The surface covered by the binder is a largely helical patch on a YCII-related domain-containing protein from Sordariomycetes. Proline, phenylalanine, alanine and leucine give the patch a nonpolar character, while arginine, glutamate and lysine place charges among them. The binder is a 64-residue helical miniprotein. All structures and binding effects described here are predicted by computation, and none is an experimental observation.

Target sequence: MADSAPQTEWLVVVPDFPNTIQKRLDIRPTHFANLEPVKSRLKFGGAILKDKPSDPADPKTFDFAGSSFIVLADSKQEVIEFLKKDVYVEAGVWDVANAQIYAMKTAFRVP

Starting binder sequence: MKKLTEDQEATLRAIIKKKKKGPDRGLTVEEKAEESMDFLKQFMGIPPKEADELYERFKEIAEE

Folding the sequences together gives this model.
Amino acid sequence: MADSAPQTEWLVVVPDFPNTIQKRLDIRPTHFANLEPVKSRLKFGGAILKDKPSDPADPKTFDFAGSSFIVLADSKQEVIEFLKKDVYVEAGVWDVANAQIYAMKTAFRVP
Amino acid sequence: MKKLTEDQEATLRAIIKKKKKGPDRGLTVEEKAEESMDFLKQFMGIPPKEADELYERFKEIAEE
């Protein structure tokens, strides 16, 4: 077994359910705190917005539509299980059933 | 410059709470603060100067 072989990167786009912006904001601190121990699995992450925010420094001005990230995993099913464990699912924010999940071959990534 | 937003404060408190409930890894408050700042710089895009302010706030909250 080659110890240096990287895991597959999976692009995830998961939509929010309608009318969940305030709920998302209320639990966002917990969502981030839960990601800290597993940050090495995430190669990219962020919120999807419907439009540019009026104040990029204030999340209360964000018109959230979902989340997107790249996660290391060995299978699509593993990615689905990763999503289902997020506090945003229990809280009714993420619509995982309509998530788009694709295996990727990354050509470049800049800072 | 404003020290912390409500969102930053809440996130910091959530991280500290989770670290207090987790297994004891033998880390000092300073080491936990550095670990958390590395995460916040990477995941929230916080500039290094702002991270220094968050580091000091972490230590204050952890000692409450």
């Amino acid at each position: 077994m080659a110890d240096s072989a990287p895991q597959t990167e999976w692009l995830v786009v998961v939509p929010d359910f309608p009318n969940t912006i305030q709920k998302r904001l209320d639990i966002r601190p917990t969502h981030f705190a839960n990601l800290e121990p597993v940050k090495s699995r995430l190669k990219f992450g962020g919120a999807i917005l419907k439009d540019k925010p009026s104040d990029p420094a204030d999340p209360k001005t964000f018109d959230f539509a979902g989340s997107s990230f790249i996660v290391l995993a060995d299978s699509k099913q593993e990615v689905i299980e990763f999503l289902k464990k997020d506090v945003y699912v229990e809280a009714g924010v993420w619509d995982v059933a309509n998530a788009q999940i694709y295996a990727m071959k990354t050509a470049f990534r800049v800072p | 410059m404003k020290k912390l937003t409500e969102d930053q404060e809440a996130t910091l408190r959530a991280i500290i709470k989770k670290k207090k409930k987790g297994p004891d890894r033998g880390l000092t408050v300073e080491e936990k603060a550095e670990e958390s700042m590395d995460f916040l710089k990477q995941f929230m895009g916080i500039p290094p100067k702002e991270a220094d302010e968050l580091y000091e706030r972490f230590k204050e909250i952890a000692e409450e």

In the starting model, the binder's first helix runs along the target from Arg28 to Pro37, and its second helix lies against target Phe32, Glu36, Lys39 and Leu42. Each variant is made from, and compared with, the parent sequence, meaning the best design up to that point. Substitutions always refer to the binder.

Lys18Ala, in the first helix, is predicted to weaken binding. The parent lysine hydrogen bonds to target Asn34 and rests against both that residue and Pro37. A lysine offers a polar tip on a long hydrocarbon stem, and alanine has neither the tip nor the reach. The variant cannot be placed reliably on the target, plausibly because it gives up both kinds of interaction.

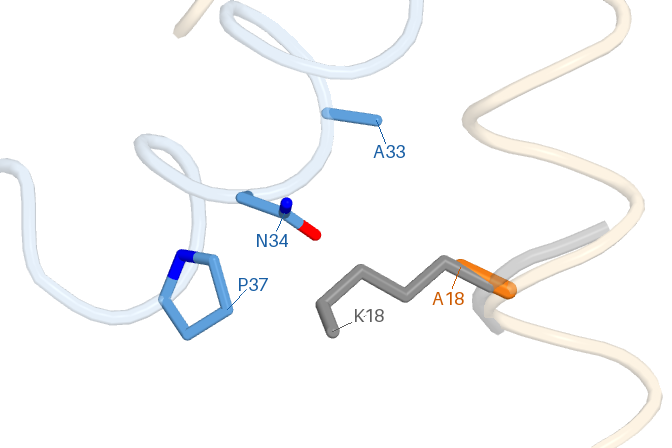
Lys18Ala is overlaid on the parent's pose near target Ala33, Asn34 and Pro37, with the old side chain in gray, the new one in orange and target residues in blue. In every panel, a dashed line is a polar contact in that particular model; the discussion ignores those that don't recur across predictions.

With Ile15Val and Phe39Gln together, the binder is predicted to bind worse. In the parent, Ile15 of the first helix touches target Ala33, while Phe39 of the second lies against target Phe32, Glu36 and Lys39. Valine shortens one nonpolar side chain, and glutamine replaces an aromatic ring with a polar amide. No dependable binding geometry emerges, and this variant alone cannot apportion the loss.

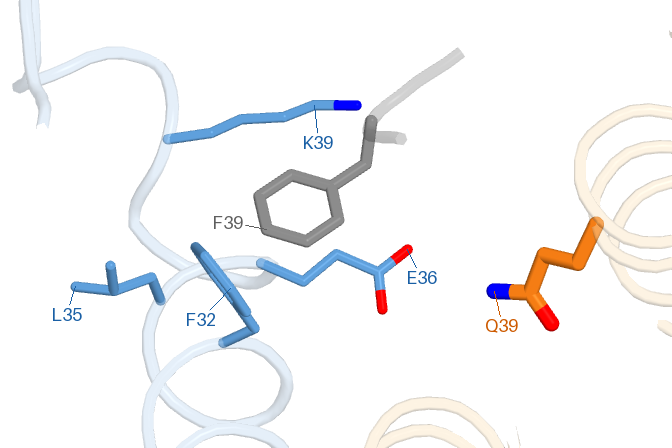
Phe39Gln is superimposed on the parent's pose beside target Phe32, Leu35, Glu36 and Lys39.

Pairing Glu6Asp with Phe39Gln is also predicted to weaken binding. Binder Glu6, in the first helix, has no persistent contact with the target, and aspartate preserves its charge. The position of the binder again becomes uncertain. Suspicion falls on the shared loss of Phe39, although aspartate is also less favorable in a helix than glutamate.

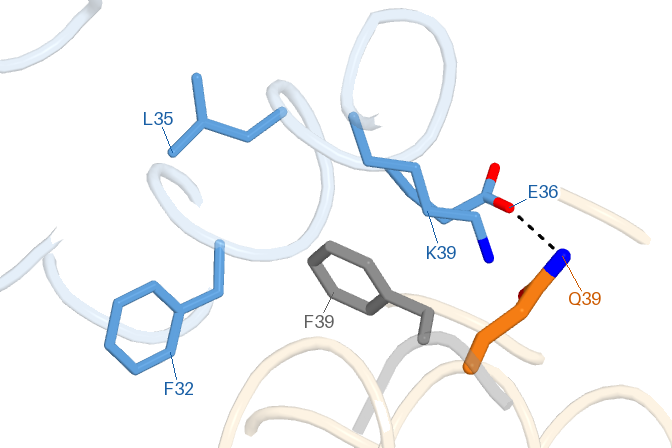
Phe39Gln is shown with target Phe32, Leu35, Glu36 and Lys39.

The variant carrying Glu6Leu and Phe39Leu is predicted to bind worse, and its placement is unresolved. Leucine keeps position 39 hydrophobic, but it is smaller than phenylalanine and lacks a flat face to present to target Phe32. Hydrophobicity alone may therefore be insufficient here, though the substitution at position 6 could contribute.

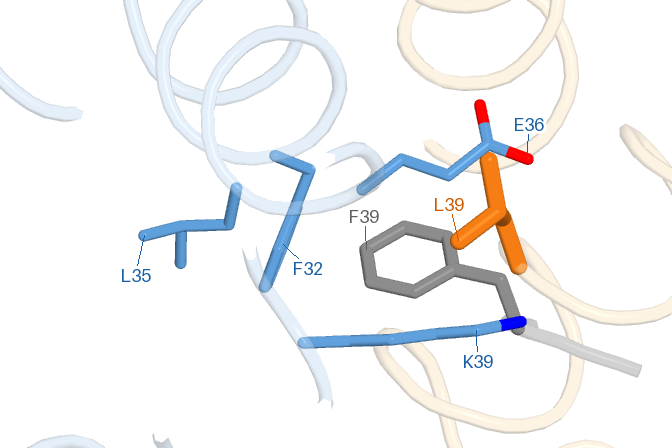
Phe39Leu is laid over the parent's pose next to target Phe32, Leu35, Glu36 and Lys39.

Asp7Asn combined with Phe39Glu is predicted to weaken binding. Binder Asp7, in the first helix, forms a salt bridge with target Arg28, which neutral asparagine cannot reproduce. Glutamate at position 39 removes the ring and would bring a negative charge near target Glu36. Either change could explain why the model finds no settled arrangement for the complex.

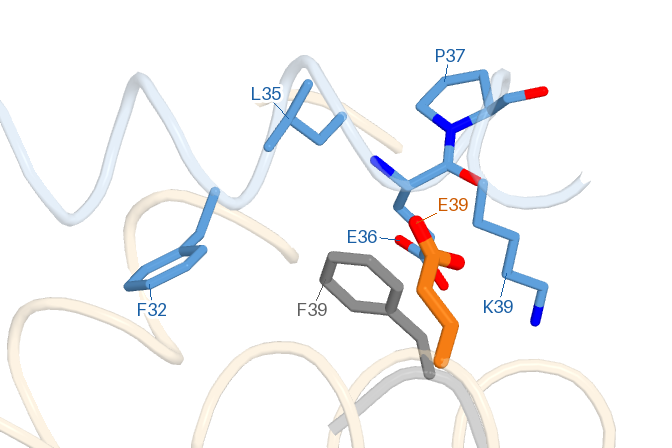
Phe39Glu is overlaid on the parent's pose among target Phe32, Leu35, Glu36, Pro37 and Lys39.

For Ser36Glu, in the second helix, the prediction is weaker binding. The parent serine only grazes target Glu36, and binder Glu35 already sits close to that same acidic residue. Adding a larger, negatively charged side chain probably brings repulsion or crowding, but the variant's geometry is too uncertain to distinguish them.

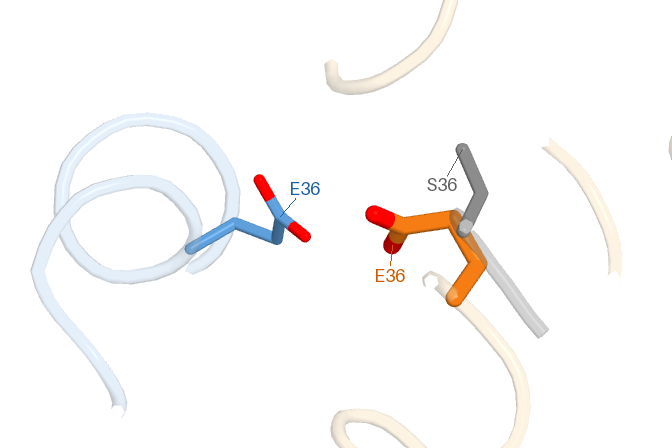
Ser36Glu on the binder is shown beside Glu36 of the target.

Ala14Phe is predicted to make the binder bind worse. The alanine's methyl group, on the first helix, rests against target Pro29. Where two helices approach this closely, a phenyl ring may have nowhere to go without pushing them apart. Such crowding is an inference, since the variant yields no trustworthy model of the complex.

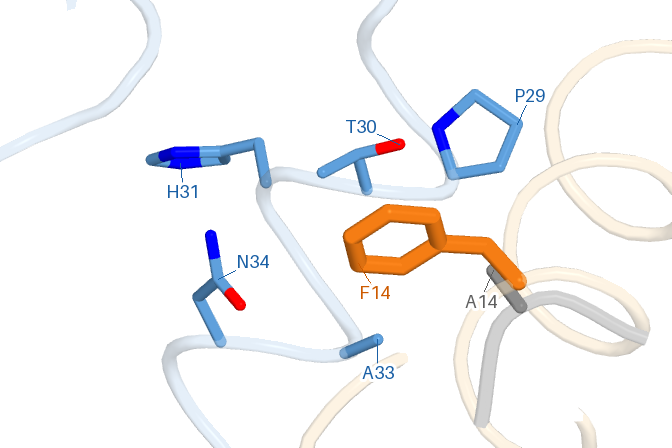
Ala14Phe is superimposed on the parent's pose near target Pro29, Thr30, His31, Ala33 and Asn34.

Introducing Ala10Val and Asp38Asn is predicted to weaken binding. Binder Ala10 also lies against target Pro29, one helical turn from Ala14, and Asp38 in the second helix makes glancing contact with target Lys39. Valine adds branched bulk at the first site, while asparagine removes a charge complementary to the lysine at the second. The variant has no well-defined placement, and the two effects cannot be separated.

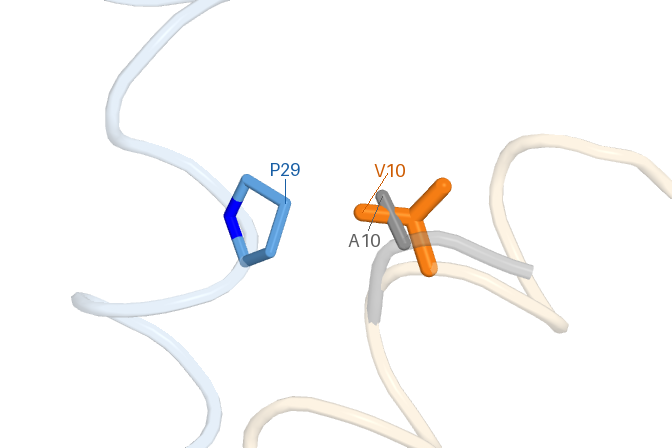
Ala10Val is shown next to target Pro29.

The double substitution Glu35Tyr and Asp38His, both in the second helix, is predicted to bind worse. Replacing binder Glu35 removes a like charge near target Glu36, which might seem helpful. However, the variant also loses the acid near target Lys39 and introduces two bulky rings. With no reliable bound structure, it leaves open whether relieving the repulsion alone would help.

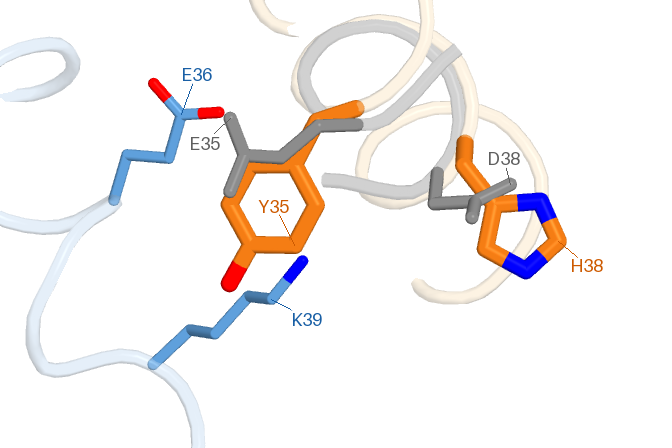
Glu35Tyr and Asp38His are laid over the parent's pose with target Glu36 and Lys39.

Pro48Phe with Glu64Gln is predicted to leave binding essentially unchanged. Position 48 lies in the binder's third helix and position 64 at its C-terminus, and neither engages the target consistently before or after substitution. A new aromatic ring has little to offer without a surface to meet. The starting sequence remains the parent.

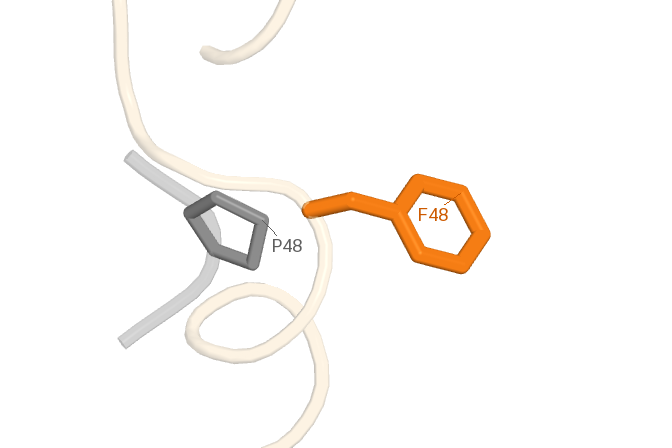
Pro48Phe is shown with no target residue near enough to be drawn.

Thr11Ile, in the first helix, is predicted to strengthen binding. Threonine contacts target Pro29 and Phe32, and isoleucine keeps the same partners. Both side chains branch at the beta carbon, but isoleucine replaces the hydroxyl with a larger hydrocarbon group. It probably fits these two nonpolar rings better and avoids the cost of shielding a polar group from water. This variant becomes the parent sequence.

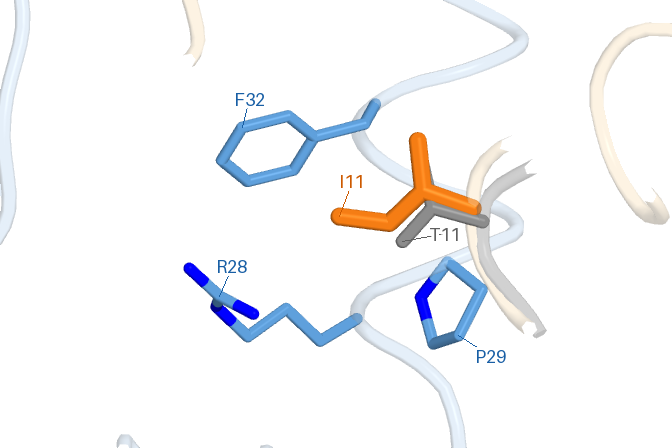
Thr11Ile is shown with target Arg28, Pro29 and Phe32.

On this new background, Asp7Tyr is predicted to bind worse. The parent aspartate forms its salt bridge with target Arg28 and also touches target Pro59. Tyrosine lies against both and hydrogen bonds to the arginine, but cannot pair with its charge. Binder Glu35 also comes close to target Glu36 again. Added surface contact apparently does not make up for the lost ion pair.

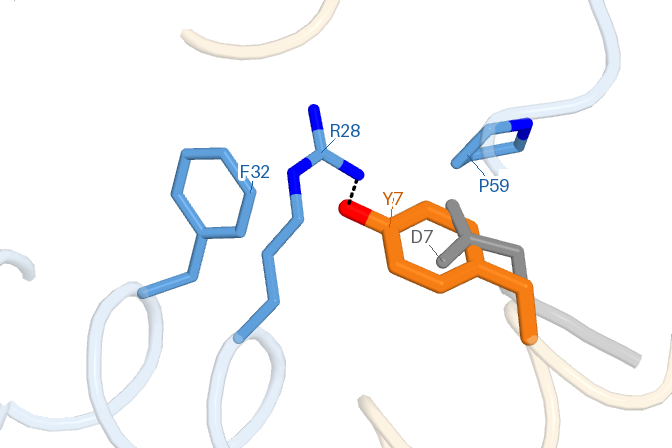
Asp7Tyr is shown beside target Arg28, Phe32 and Pro59.

Asp7Glu is likewise predicted to weaken binding. The salt bridge with target Arg28 survives, but the contact with target Pro59 disappears. Glutamate is one methylene longer and more flexible, so it may reach the arginine from a less favorable position. Taken with the tyrosine variant, this suggests that the site favors both the charge and the compact shape of aspartate.

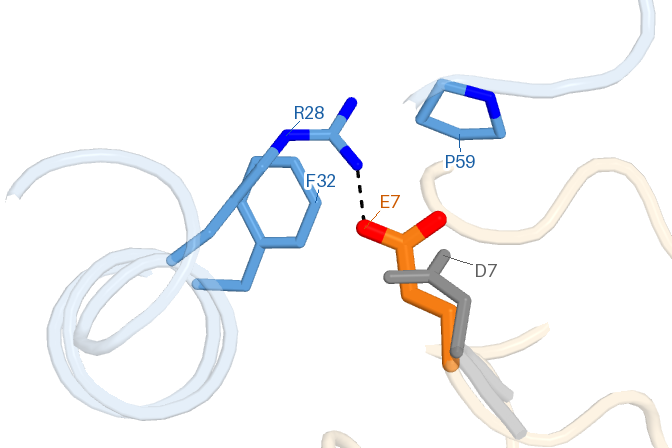
Asp7Glu is shown beside target Arg28, Phe32 and Pro59.

Gln42Glu and Gly45Leu together are predicted to strengthen binding greatly. Neither original residue has a lasting contact with the target. Glu42, in the binder's second helix, now lies along target Lys39 and forms a salt bridge with it, while Leu45, in the following loop, reaches target Phe32. Each supplies chemistry suited to its partner, an acid for a base and a hydrocarbon for an aromatic ring, but their separate contributions are unknown.

The predicted gain comes even though binder Ser36 loses a hydrogen bond that it makes to target Glu36 in the parent, and binder Glu35 moves near that same acid. Both substitutions join Thr11Ile in the parent sequence.

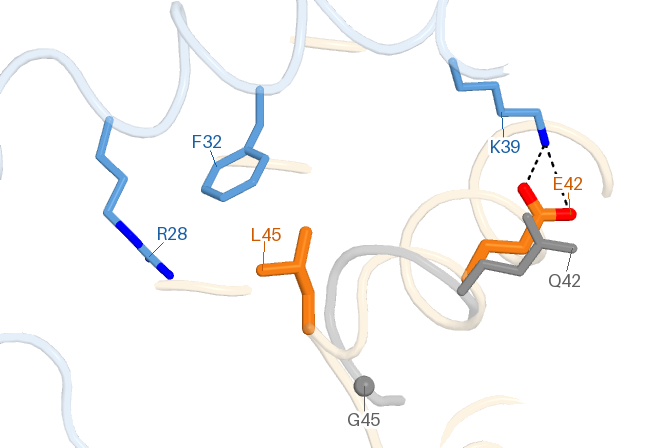
Gln42Glu and Gly45Leu are shown with target Arg28, Phe32 and Lys39.

Ile15Val with Leu54Ser is predicted to bind about as well as the parent. Valine maintains the contact with target Ala33, and position 54, in the third helix, stays out of the interface. Nearby, the contact with target Leu35 passes from binder Phe39 to Phe43. The tolerance for valine points toward Phe39Gln as the cause of the earlier loss with that pair, although the background now differs. Neither substitution is kept.

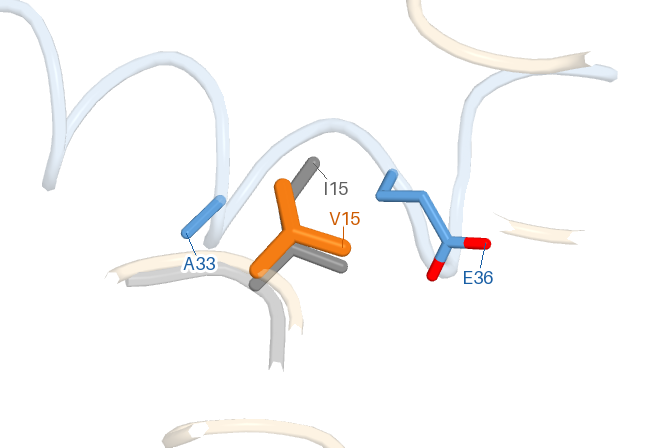
Ile15Val is shown near target Ala33 and Glu36.

Lys19Met, in the first helix, is predicted to weaken binding sharply. The lysine forms a salt bridge with target Glu36, whereas methionine, similar in length but uncharged, makes no sustained contact with the target. Binder Phe43 gains a contact with target Leu35, which evidently does not compensate. The lysine may be especially valuable because its positive charge also offsets the proximity of binder Glu35 to the target's acid.

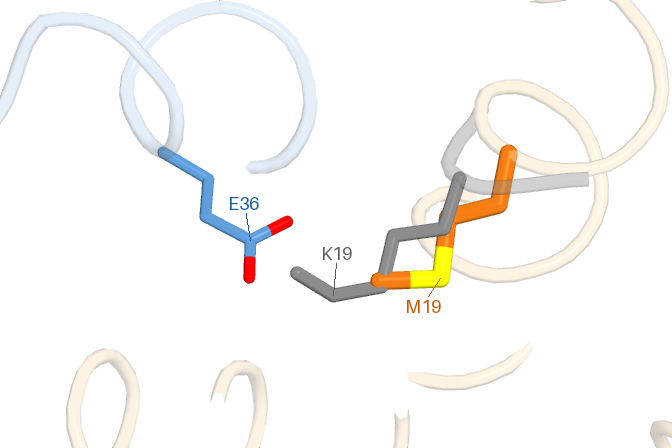
Lys19Met is shown next to target Glu36.

No appreciable change in binding is predicted for Glu31Gln. This position in the second helix has no regular partner on the target as either an acid or an amide. Removing a charge here appears to matter little, and the parent sequence stays the same.

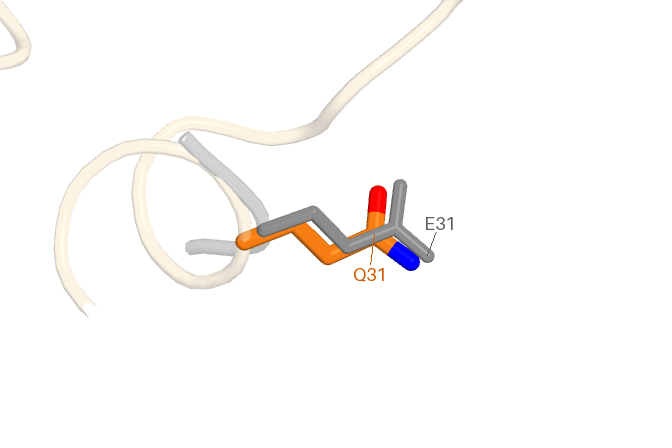
Glu31Gln is shown with no target residue close enough to appear.

Combining Ile15Val with Thr28Ser is predicted to leave binding much as it is. Binder residue 28 lies in a loop and does not engage the target in either form. Valine again touches target Ala33, and binder Phe43 again takes over from Phe39 at target Leu35. Position 15 seems to accept either branched hydrocarbon, and the parent retains isoleucine.

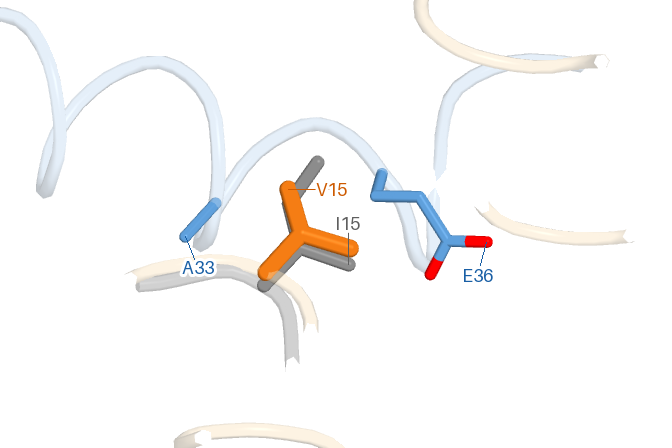
Ile15Val is shown with target Ala33 and Glu36.

Met37Ile, in the second helix, is predicted to bind far worse. Neither side chain makes a stable contact with the target, so the interface contacts do not explain the result. One possibility is that exchanging flexible methionine for beta-branched isoleucine disturbs the binder's own packing and shifts the helix that carries Phe39, Glu42 and Phe43.

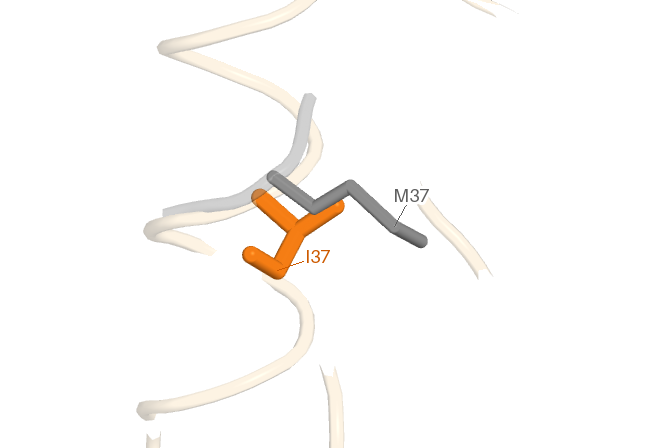
Met37Ile is shown with no target residue within drawing distance.

The best design overall carries Thr11Ile, Gln42Glu and Gly45Leu. It is predicted to bind far better than the starting sequence, and its interface is modelled with confidence.

Final binder sequence: MKKLTEDQEAILRAIIKKKKKGPDRGLTVEEKAEESMDFLKEFMLIPPKEADELYERFKEIAEE

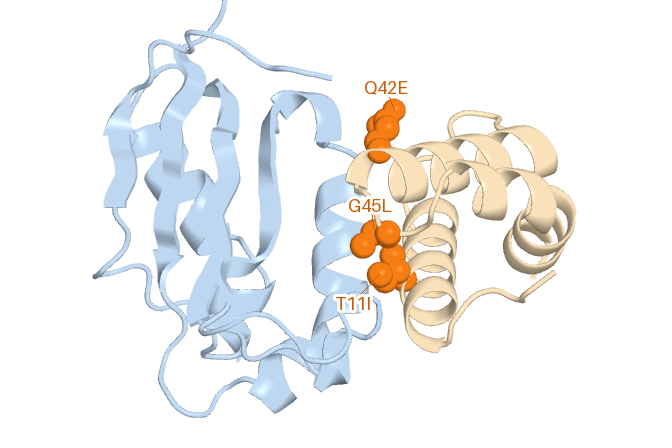
The final complex is shown with the target in pale blue, the binder in pale orange and the side chains that differ from the start as orange spheres.

For this target, the predictions favor a binder that surrounds the target's Phe32 with nonpolar side chains, here Ile11, Phe39, Phe43 and Leu45. The two phenylalanines extend that cover to target Leu35, Lys39 and Leu42. Every variant lacking binder Phe39 is predicted to bind worse, although each carries a second substitution. Against target Pro29, the favored arrangement is Ile11 flanked by small residues at binder positions 10 and 14, with the evidence against bulk clearest at 14. Isoleucine or valine serves at position 15, opposite target Ala33.

Around this nonpolar center, the predictions favor matched polar partners: binder Asp7 for target Arg28, binder Lys18 for target Asn34 and Pro37, binder Lys19 for target Glu36, and binder Glu42 for target Lys39, the last tested only alongside Leu45. They argue against lengthening or neutralizing Asp7, truncating Lys18, removing the charge of Lys19 or placing another acid at binder position 36. They also favor methionine over isoleucine at binder position 37, even though it makes no steady contact with the target.